Side-chain edits in a minibinder modeled against an FMN reductase-like protein

The target is an NADPH-dependent FMN reductase-like domain-containing protein from Pseudomonadota. Its site comprises a strand together with neighboring loops and helices. All structures here are computed, and the effects on binding are estimates that no experiment has tested.

Target sequence: MTKKIAVLVGSGSTTSISQLVANHLKNIAPASIQLNFVNIADLPLYDRDLDENSPAEYVRFRQEIAQADGFLFVTPEHNGGMSTMMKNAIDVGSRPMGQSLWPNKPAGIVSVAAGMSGGVRAADQLRVVASGGFINMPVAPFAANVGGVFNGVLNEQGEIVSESVVGMLQGFINSYADFIAKF

Starting binder sequence: SVEYSAYDDDEGNLVEVYKYDEGDYTYYFNFYFRDGEFRYVVVDAADKDDNFLWEMIFWAEYVLNQ

Modelled complex:
Amino acid sequence: MTKKIAVLVGSGSTTSISQLVANHLKNIAPASIQLNFVNIADLPLYDRDLDENSPAEYVRFRQEIAQADGFLFVTPEHNGGMSTMMKNAIDVGSRPMGQSLWPNKPAGIVSVAAGMSGGVRAADQLRVVASGGFINMPVAPFAANVGGVFNGVLNEQGEIVSESVVGMLQGFINSYADFIAKF
Amino acid sequence: SVEYSAYDDDEGNLVEVYKYDEGDYTYYFNFYFRDGEFRYVVVDAADKDDNFLWEMIFWAEYVLNQ
């Protein structure tokens, strides 16, 4: 049975490295999981005053993630953590109080950084947030961290061409699919 | 061959590093410990010119259950 996976990309640009990695993963995913992008770039910054009068974007987002069997978070690393856009989406999906859509939905994490690391700190932070407290998601106990964007990993068309990175991403999505199948 | 080193990072972790060369790639297995407890391993991959390519993090739950 195919599991419907909501893919949240923590950057708004269609040419962002996060989006390009997410596109690659969608193209190579095992048939047991169907990756569907859910837009988070249009979500107004969360404020508790919006719980009673939610914008249309919150309503749309909540409806989309309610239908998901699991999640794949793809975030750039900003200042040692996930992007503001990603954290905002998590907050929006957790509210109104008592109506969180996250609990018990399995999740996987991918991070992206341009520097000398692939965003391990963002991945670690996101795991802590997603697995803890009122979010309470089963999180795959491994994550892919894509870096080295200036070291020939991407071609001029934005395609991932490093054989090593392609192989790692295939291994990641296969293991993620196995994790998802348990739920 | 496997090369070993260790250092303390700026976040209070002891990091034990095992470097492994295979084919055109170098892999670094970085085991992170805080207050004596194993936290996770980070596997880094670099090409033959030591250009960073990718890494994966495996949290202790995964590693200890293998």

Residues numbered above 100 belong to the target, and all others named here belong to the 66-residue binder. Initially, the binder strand running from Leu53 to Trp59 pairs with the target backbone at Pro141, Ala143 and Asn145. Each variant is compared with the baseline, the best design up to that point.

What Glu11 to Met, Leu53 to Tyr and Phe58 to Arg produce is much weaker predicted binding. Glu11 originally grazes Arg121, Leu53 sits loosely near Val153 and Val165, and Phe58 rests against Phe142. The variant cannot be placed reliably. A charged arginine may be a poor partner for Phe142, though any of the edits could be responsible.

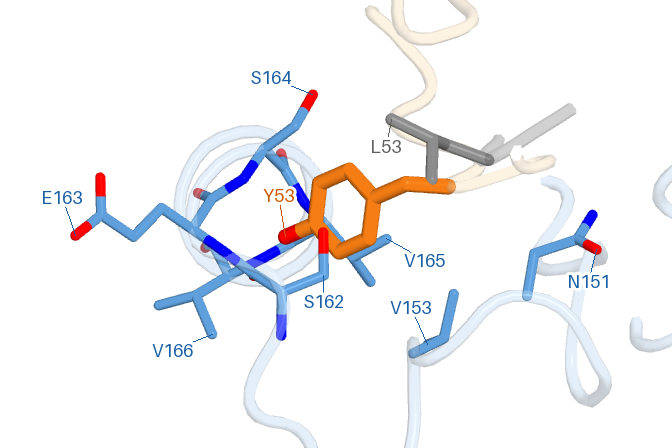
Leu53 to Tyr is overlaid on the earlier pose near Val153, Ser164 and Val165, with the old side chain gray, the new one orange and target residues blue. In every panel, a dashed line is a polar contact in that particular model; the text goes by what most predictions agree on, which may be fewer bonds.

The variant with Phe33 to Tyr and Trp59 to Asp is predicted to bind far more weakly than the baseline. Its position on the target is uncertain. Phe33 has no steady target contact, whereas Trp59 covers Ala123, Arg127 and Pro141 through Ala143 and hydrogen bonds to Asp124. Aspartate would give up that coverage and put like charges together, making it the likelier cause.

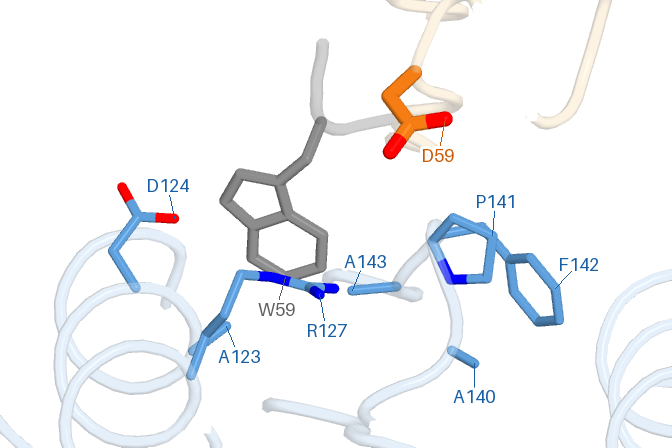
Trp59 to Asp is shown with Asp124, Arg127 and Phe142.

The model suggests that Leu53 to Phe and Glu55 to Phe leave affinity much lower than before. No dependable arrangement emerges. Glu55, in the paired strand, lies against Val120 and Asn145 and hydrogen bonds to the Gly118 backbone. A phenyl ring cannot make that bond, and the added bulk may crowd the pairing.

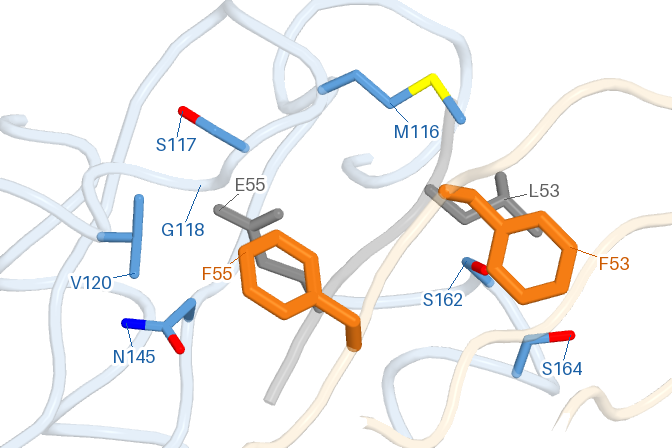
Glu55 to Phe and Leu53 to Phe are shown with Gly118, Asn145 and Ser164.

Glu11 to Asp, Trp54 to Tyr and Phe58 to Trp produce a large drop in predicted binding. Each keeps its chemical class, yet the complex is no longer modeled with confidence. Trp54 normally hydrogen bonds to Ser164 while lying against Val165 and Met168, a combination that tyrosine may lack the shape to reproduce.

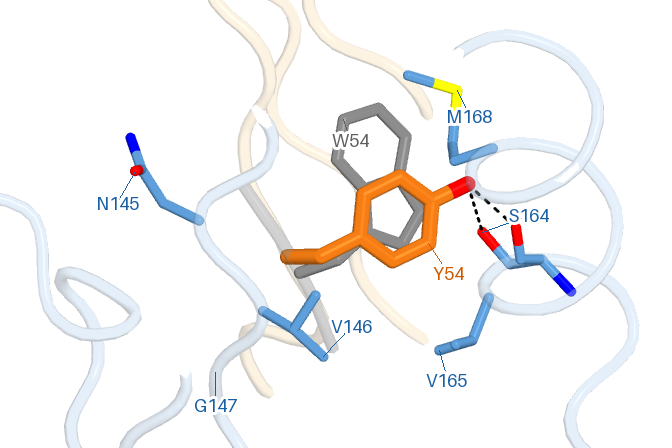
Trp54 to Tyr is shown with Ser164, Val165 and Met168.

The variant with Ala46 to Phe and Glu55 to Ser is a stronger predicted binder than the baseline. Phe46 reaches Met116, which alanine does not, adding nonpolar contact. Ser55 keeps the Asn145 pairing and hydrogen bonds to the backbone of Ser117 instead of Gly118. Either edit may offset the loss of the Arg39 salt bridge to Asp124 and the Phe52 backbone bond to Asn151. Both are carried forward.

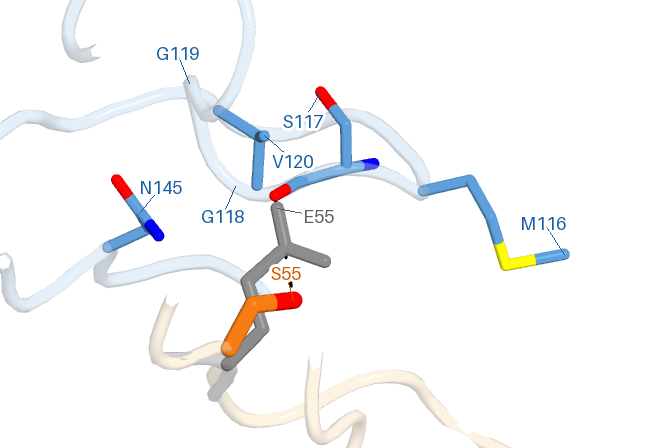
Glu55 to Ser is shown with Ser117, Gly118 and Asn145.

Modeling suggests that Phe52 to Leu and Ser55 to Glu leave affinity far lower. The Phe52 ring lies along the target loop from Met116 to Gly118, which leucine only skims. Glu55 hydrogen bonds to Asn145 but lacks the Ser117 bond. A flat ring plausibly suits this glycine-rich surface better than a branched chain.

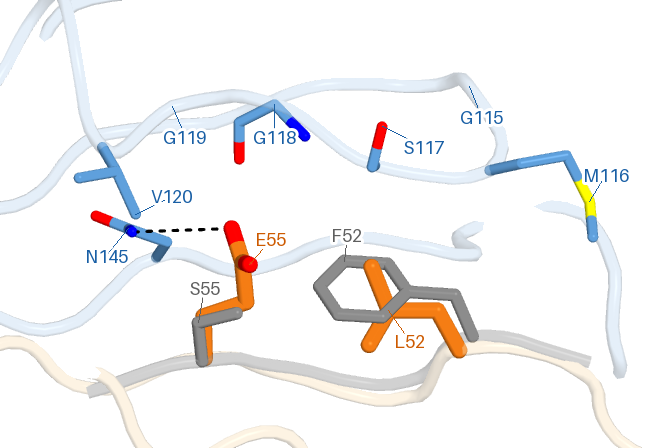
Ser55 to Glu and Phe52 to Leu are shown with Met116, Ser117 and Asn145.

What Leu53 to Met, Ser55 to Gly and Ile57 to Lys produce is essentially unaltered predicted binding. Backbone pairing survives at each position. Met53 reaches Ser164, Gly55 loses the Ser117 bond, and Lys57 trades side-chain contact with Ala143 for a salt bridge to Asp124, while Trp59 loses its bond to that aspartate. Gains and losses may cancel, and the baseline stays.

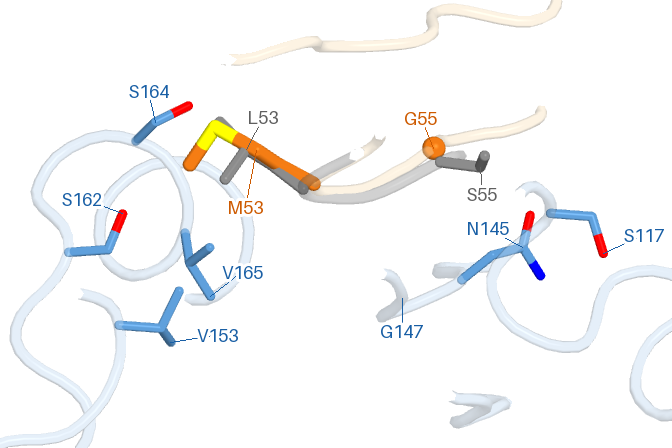
Leu53 to Met and Ser55 to Gly are shown with Ser117, Asn145 and Ser164.

The variant with Ile57 to Met, Trp59 to Val and Tyr62 to Trp is expected to be a much weaker binder. It has no trustworthy placement. The original residues line the target from Pro141 to Ala143. Valine can neither span tryptophan's footprint nor donate a side-chain hydrogen bond to Asp124, which may explain the loss.

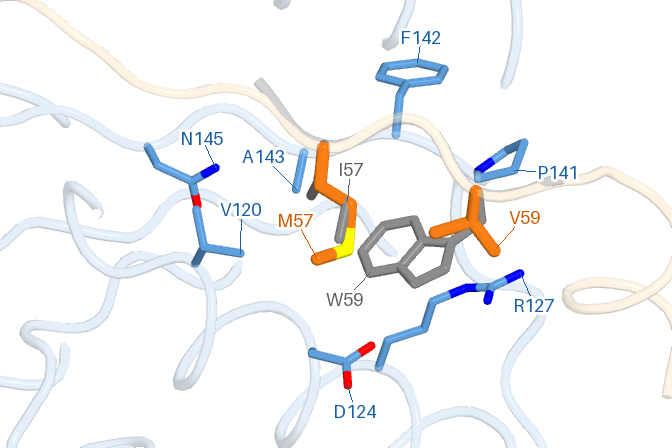
Trp59 to Val and Ile57 to Met are overlaid on the earlier pose near Asp124, Phe142 and Ala143.

The model puts affinity higher after Asp50 to Gly, Asn51 to Tyr and Phe58 to Tyr. Loop position 50 still makes no steady contact, Tyr51 still meets Asn151, and Tyr58 still meets Phe142. Elsewhere, Arg39 regains Asp124, Tyr40 reaches Val120 and Val42 reaches Ser117, while Phe52 shifts along the target loop and Ser55 loses its Ser117 bond. The binder may settle more favorably overall, and all three edits enter the baseline.

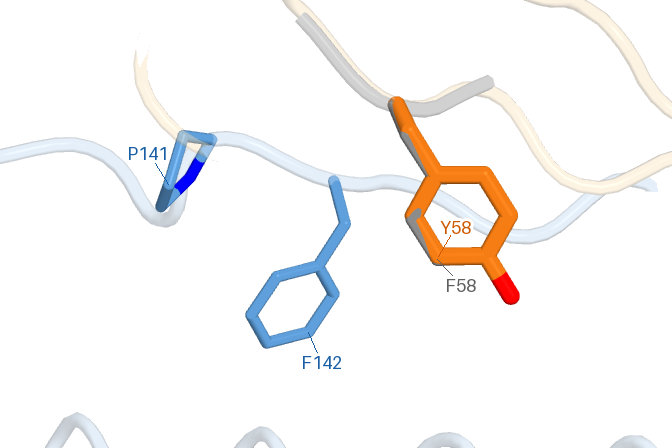
Phe58 to Tyr is shown with Pro141 and Phe142.

Tyr40 to Trp, Phe52 to Thr and Ser55 to Asn yield much weaker predicted binding. Trp40 leaves Val120, and Thr52 exchanges ring contact with Ala114 through Met116 for a backbone bond to Gly148. Asn55 adds hydrogen bonds to Gly118 and Asn145, but these apparently cannot repay the lost packing and the broken Arg39 salt bridge.

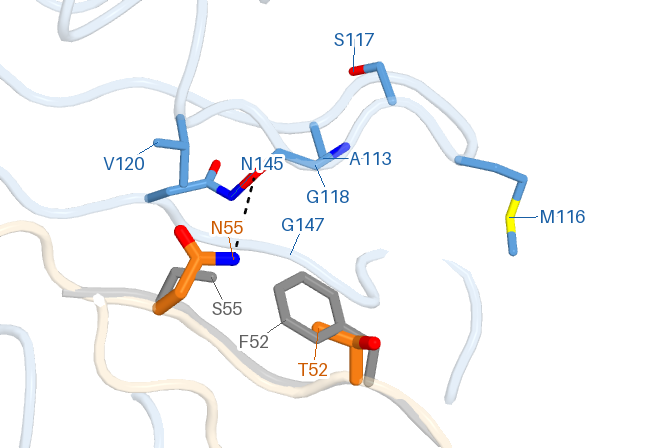
Phe52 to Thr and Ser55 to Asn are shown with Met116, Gly118 and Asn145.

The variant with Ile57 to Gly and Tyr62 to Leu is predicted to fall far below the baseline in binding. Its orientation is unresolved. Ile57 normally touches Val120 and Ala143, and Tyr62, in the binder helix, covers Pro141 and Phe142. Both replacements remove nonpolar surface, and glycine may also loosen the strand.

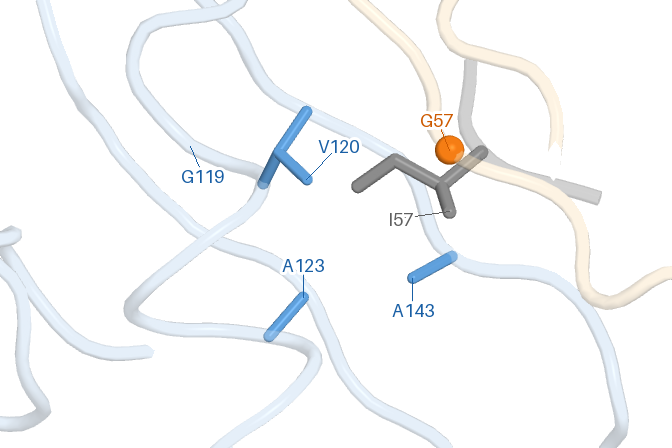
Ile57 to Gly is overlaid on the earlier pose near Val120 and Ala143.

The model suggests that Glu11 to Ile and Ser55 to Ala leave affinity sharply lower. Ala55 keeps the same backbone bond to Asn145. Ile11 touches Arg121 but cannot form the salt bridge that Glu11 makes in this baseline. Lost charge pairing is the visible difference, although a contribution from the missing serine hydroxyl cannot be excluded.

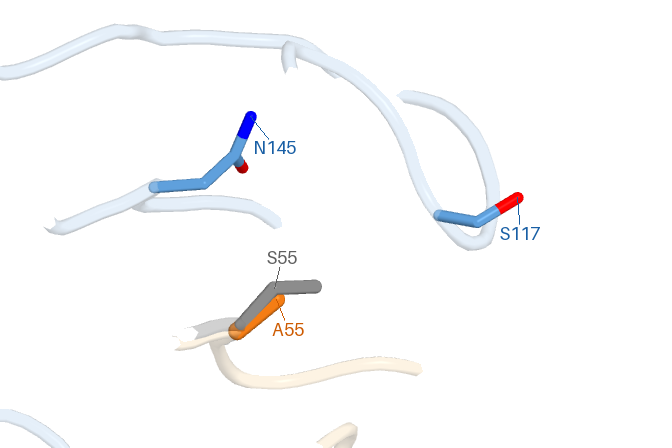
Ser55 to Ala is shown with Ser117 and Asn145.

What Val42 to Met and Phe52 to Leu produce is a steep fall in computed binding. Val42 fits against Ser117 and Val120, whereas methionine only brushes Val120. Leu52 contacts Met116 and Ser117 and bonds to the Gly148 backbone, but leaves Ala114, Gly115 and Gly147. Arg39, Tyr40 and Asp44 also lose partners, suggesting that the neighboring binder strand is displaced.

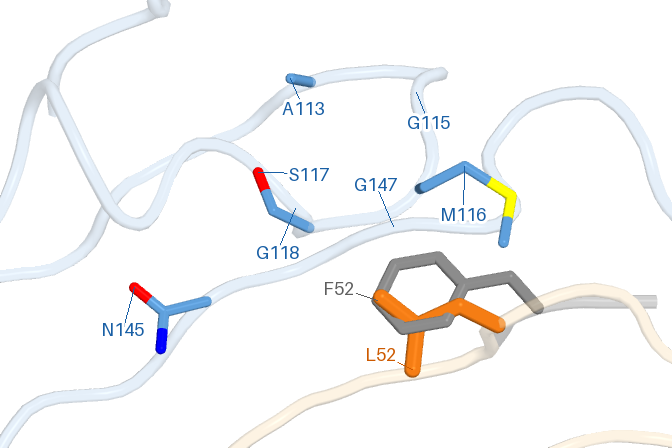
Phe52 to Leu is shown with Gly115, Met116 and Gly147.

The variant with Asn30 to Arg and Trp54 to Leu is a far weaker predicted binder. Arg30 loses a marginal contact with Ser117. Leu54 finds nonpolar partners in Val146, Val165, Met168 and Leu169, but forfeits the hydrogen bond to Ser164, which Tyr27 picks up. Arg39, Tyr40 and Val42 lose contacts, so tryptophan may help set the binder's orientation.

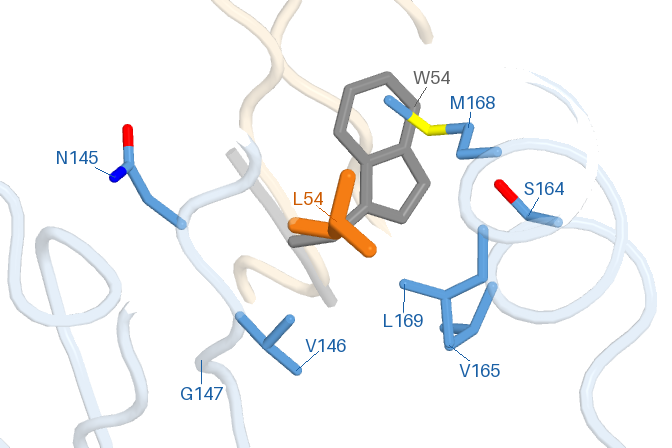
Trp54 to Leu is shown with Ser164, Met168 and Leu169.

According to the model, Val42 to Gln and Leu53 to Lys leave affinity much lower. Lys53 keeps the Gly147 pairing and adds a bond to the Asn151 backbone, but Gln42 disengages from Ser117 and Val120. Arg39, Tyr40 and Asp44 again lose partners. Compact, nonpolar valine seems to fit here better than either longer side chain.

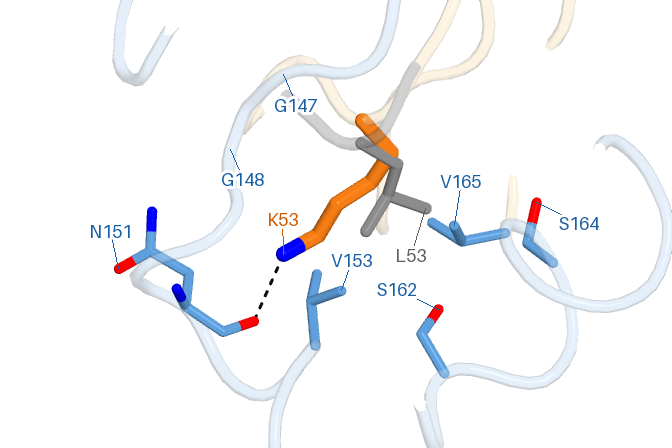
Leu53 to Lys is shown with Gly147, Asn151 and Val165.

Phe31 to Trp and Asn65 to Ser produce tighter predicted binding. Neither strand position 31 nor helix position 65 touches the target steadily before or after, so the contacts do not explain the gain. An effect on the binder's own fold is possible. Both edits join the baseline.

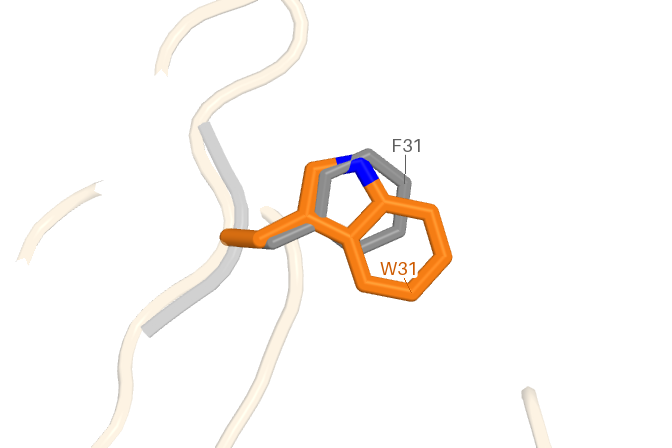
Phe31 to Trp is shown, with no target residue close enough to be drawn.

The variant with Leu53 to Met and Tyr58 to Val is expected to bind far less well than the baseline. Met53 exchanges Val165 for Ser164, and Val58 still touches Phe142, though without a ring. The Glu11 and Arg39 salt bridges disappear. Because Met53 also appears in the earlier neutral variant, suspicion falls more on Val58, although the backgrounds differ.

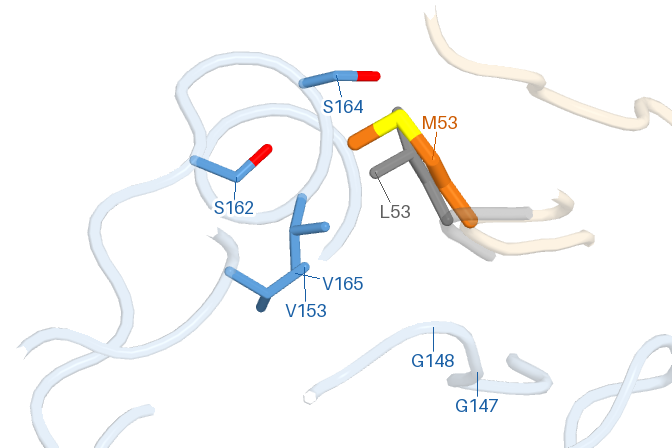
Leu53 to Met is shown with Gly147, Ser164 and Val165.

The model suggests that Met56 to Ala and Glu61 to Tyr leave affinity greatly reduced. Met56 extends across Phe142 through Ala144 to Met168 and Phe172, whereas alanine scarcely reaches Ala143. Tyr61 stays against Pro141 but gives up the Arg127 salt bridge, and those of Glu11 and Arg39 also vanish. Both the vacated hydrophobic patch and the lost charge pairs probably contribute.

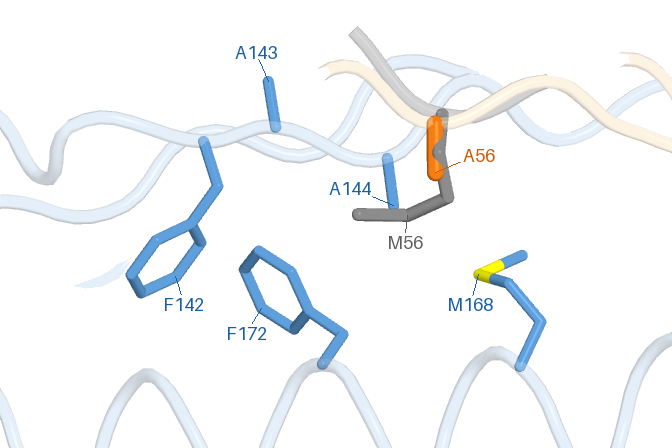
Met56 to Ala is shown with Phe142, Met168 and Phe172.

The best design overall carries Phe31 to Trp, Ala46 to Phe, Asp50 to Gly, Asn51 to Tyr, Glu55 to Ser, Phe58 to Tyr and Asn65 to Ser. Its interface is modeled confidently, and its predicted binding is far stronger than that of the starting design.

Final binder sequence: SVEYSAYDDDEGNLVEVYKYDEGDYTYYFNWYFRDGEFRYVVVDAFDKDGYFLWSMIYWAEYVLSQ

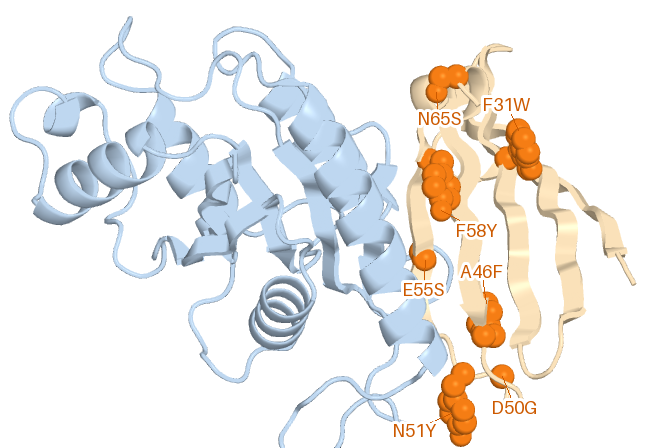
The final complex is shown with the target pale blue, the binder pale orange and side chains that differ from the start as orange spheres.

The predictions favor a binder strand paired with target Pro141, Ala143, Asn145 and Gly147, and anchored by large side chains. Trp54 and Trp59 each combine broad packing with hydrogen bonding, to Ser164 and Asp124 respectively, and Met56 reaches Met168 and Phe172. Aromatic rings are favored at 46 and 52 against the Met116 loop and at 58 and 62 against Phe142, with valine at 42 and isoleucine at 57 beside Val120, and serine at 55. Around this core, Asp10 and Glu11 complement Arg121, Glu61 complements Arg127, and Arg39 complements Asp124.

The predictions argue against shrinking the anchors, lengthening residue 42, placing a ring at 55, or trading packing for extra hydrogen bonds. Since every variant combines edits, these preferences remain inferences about the individual positions.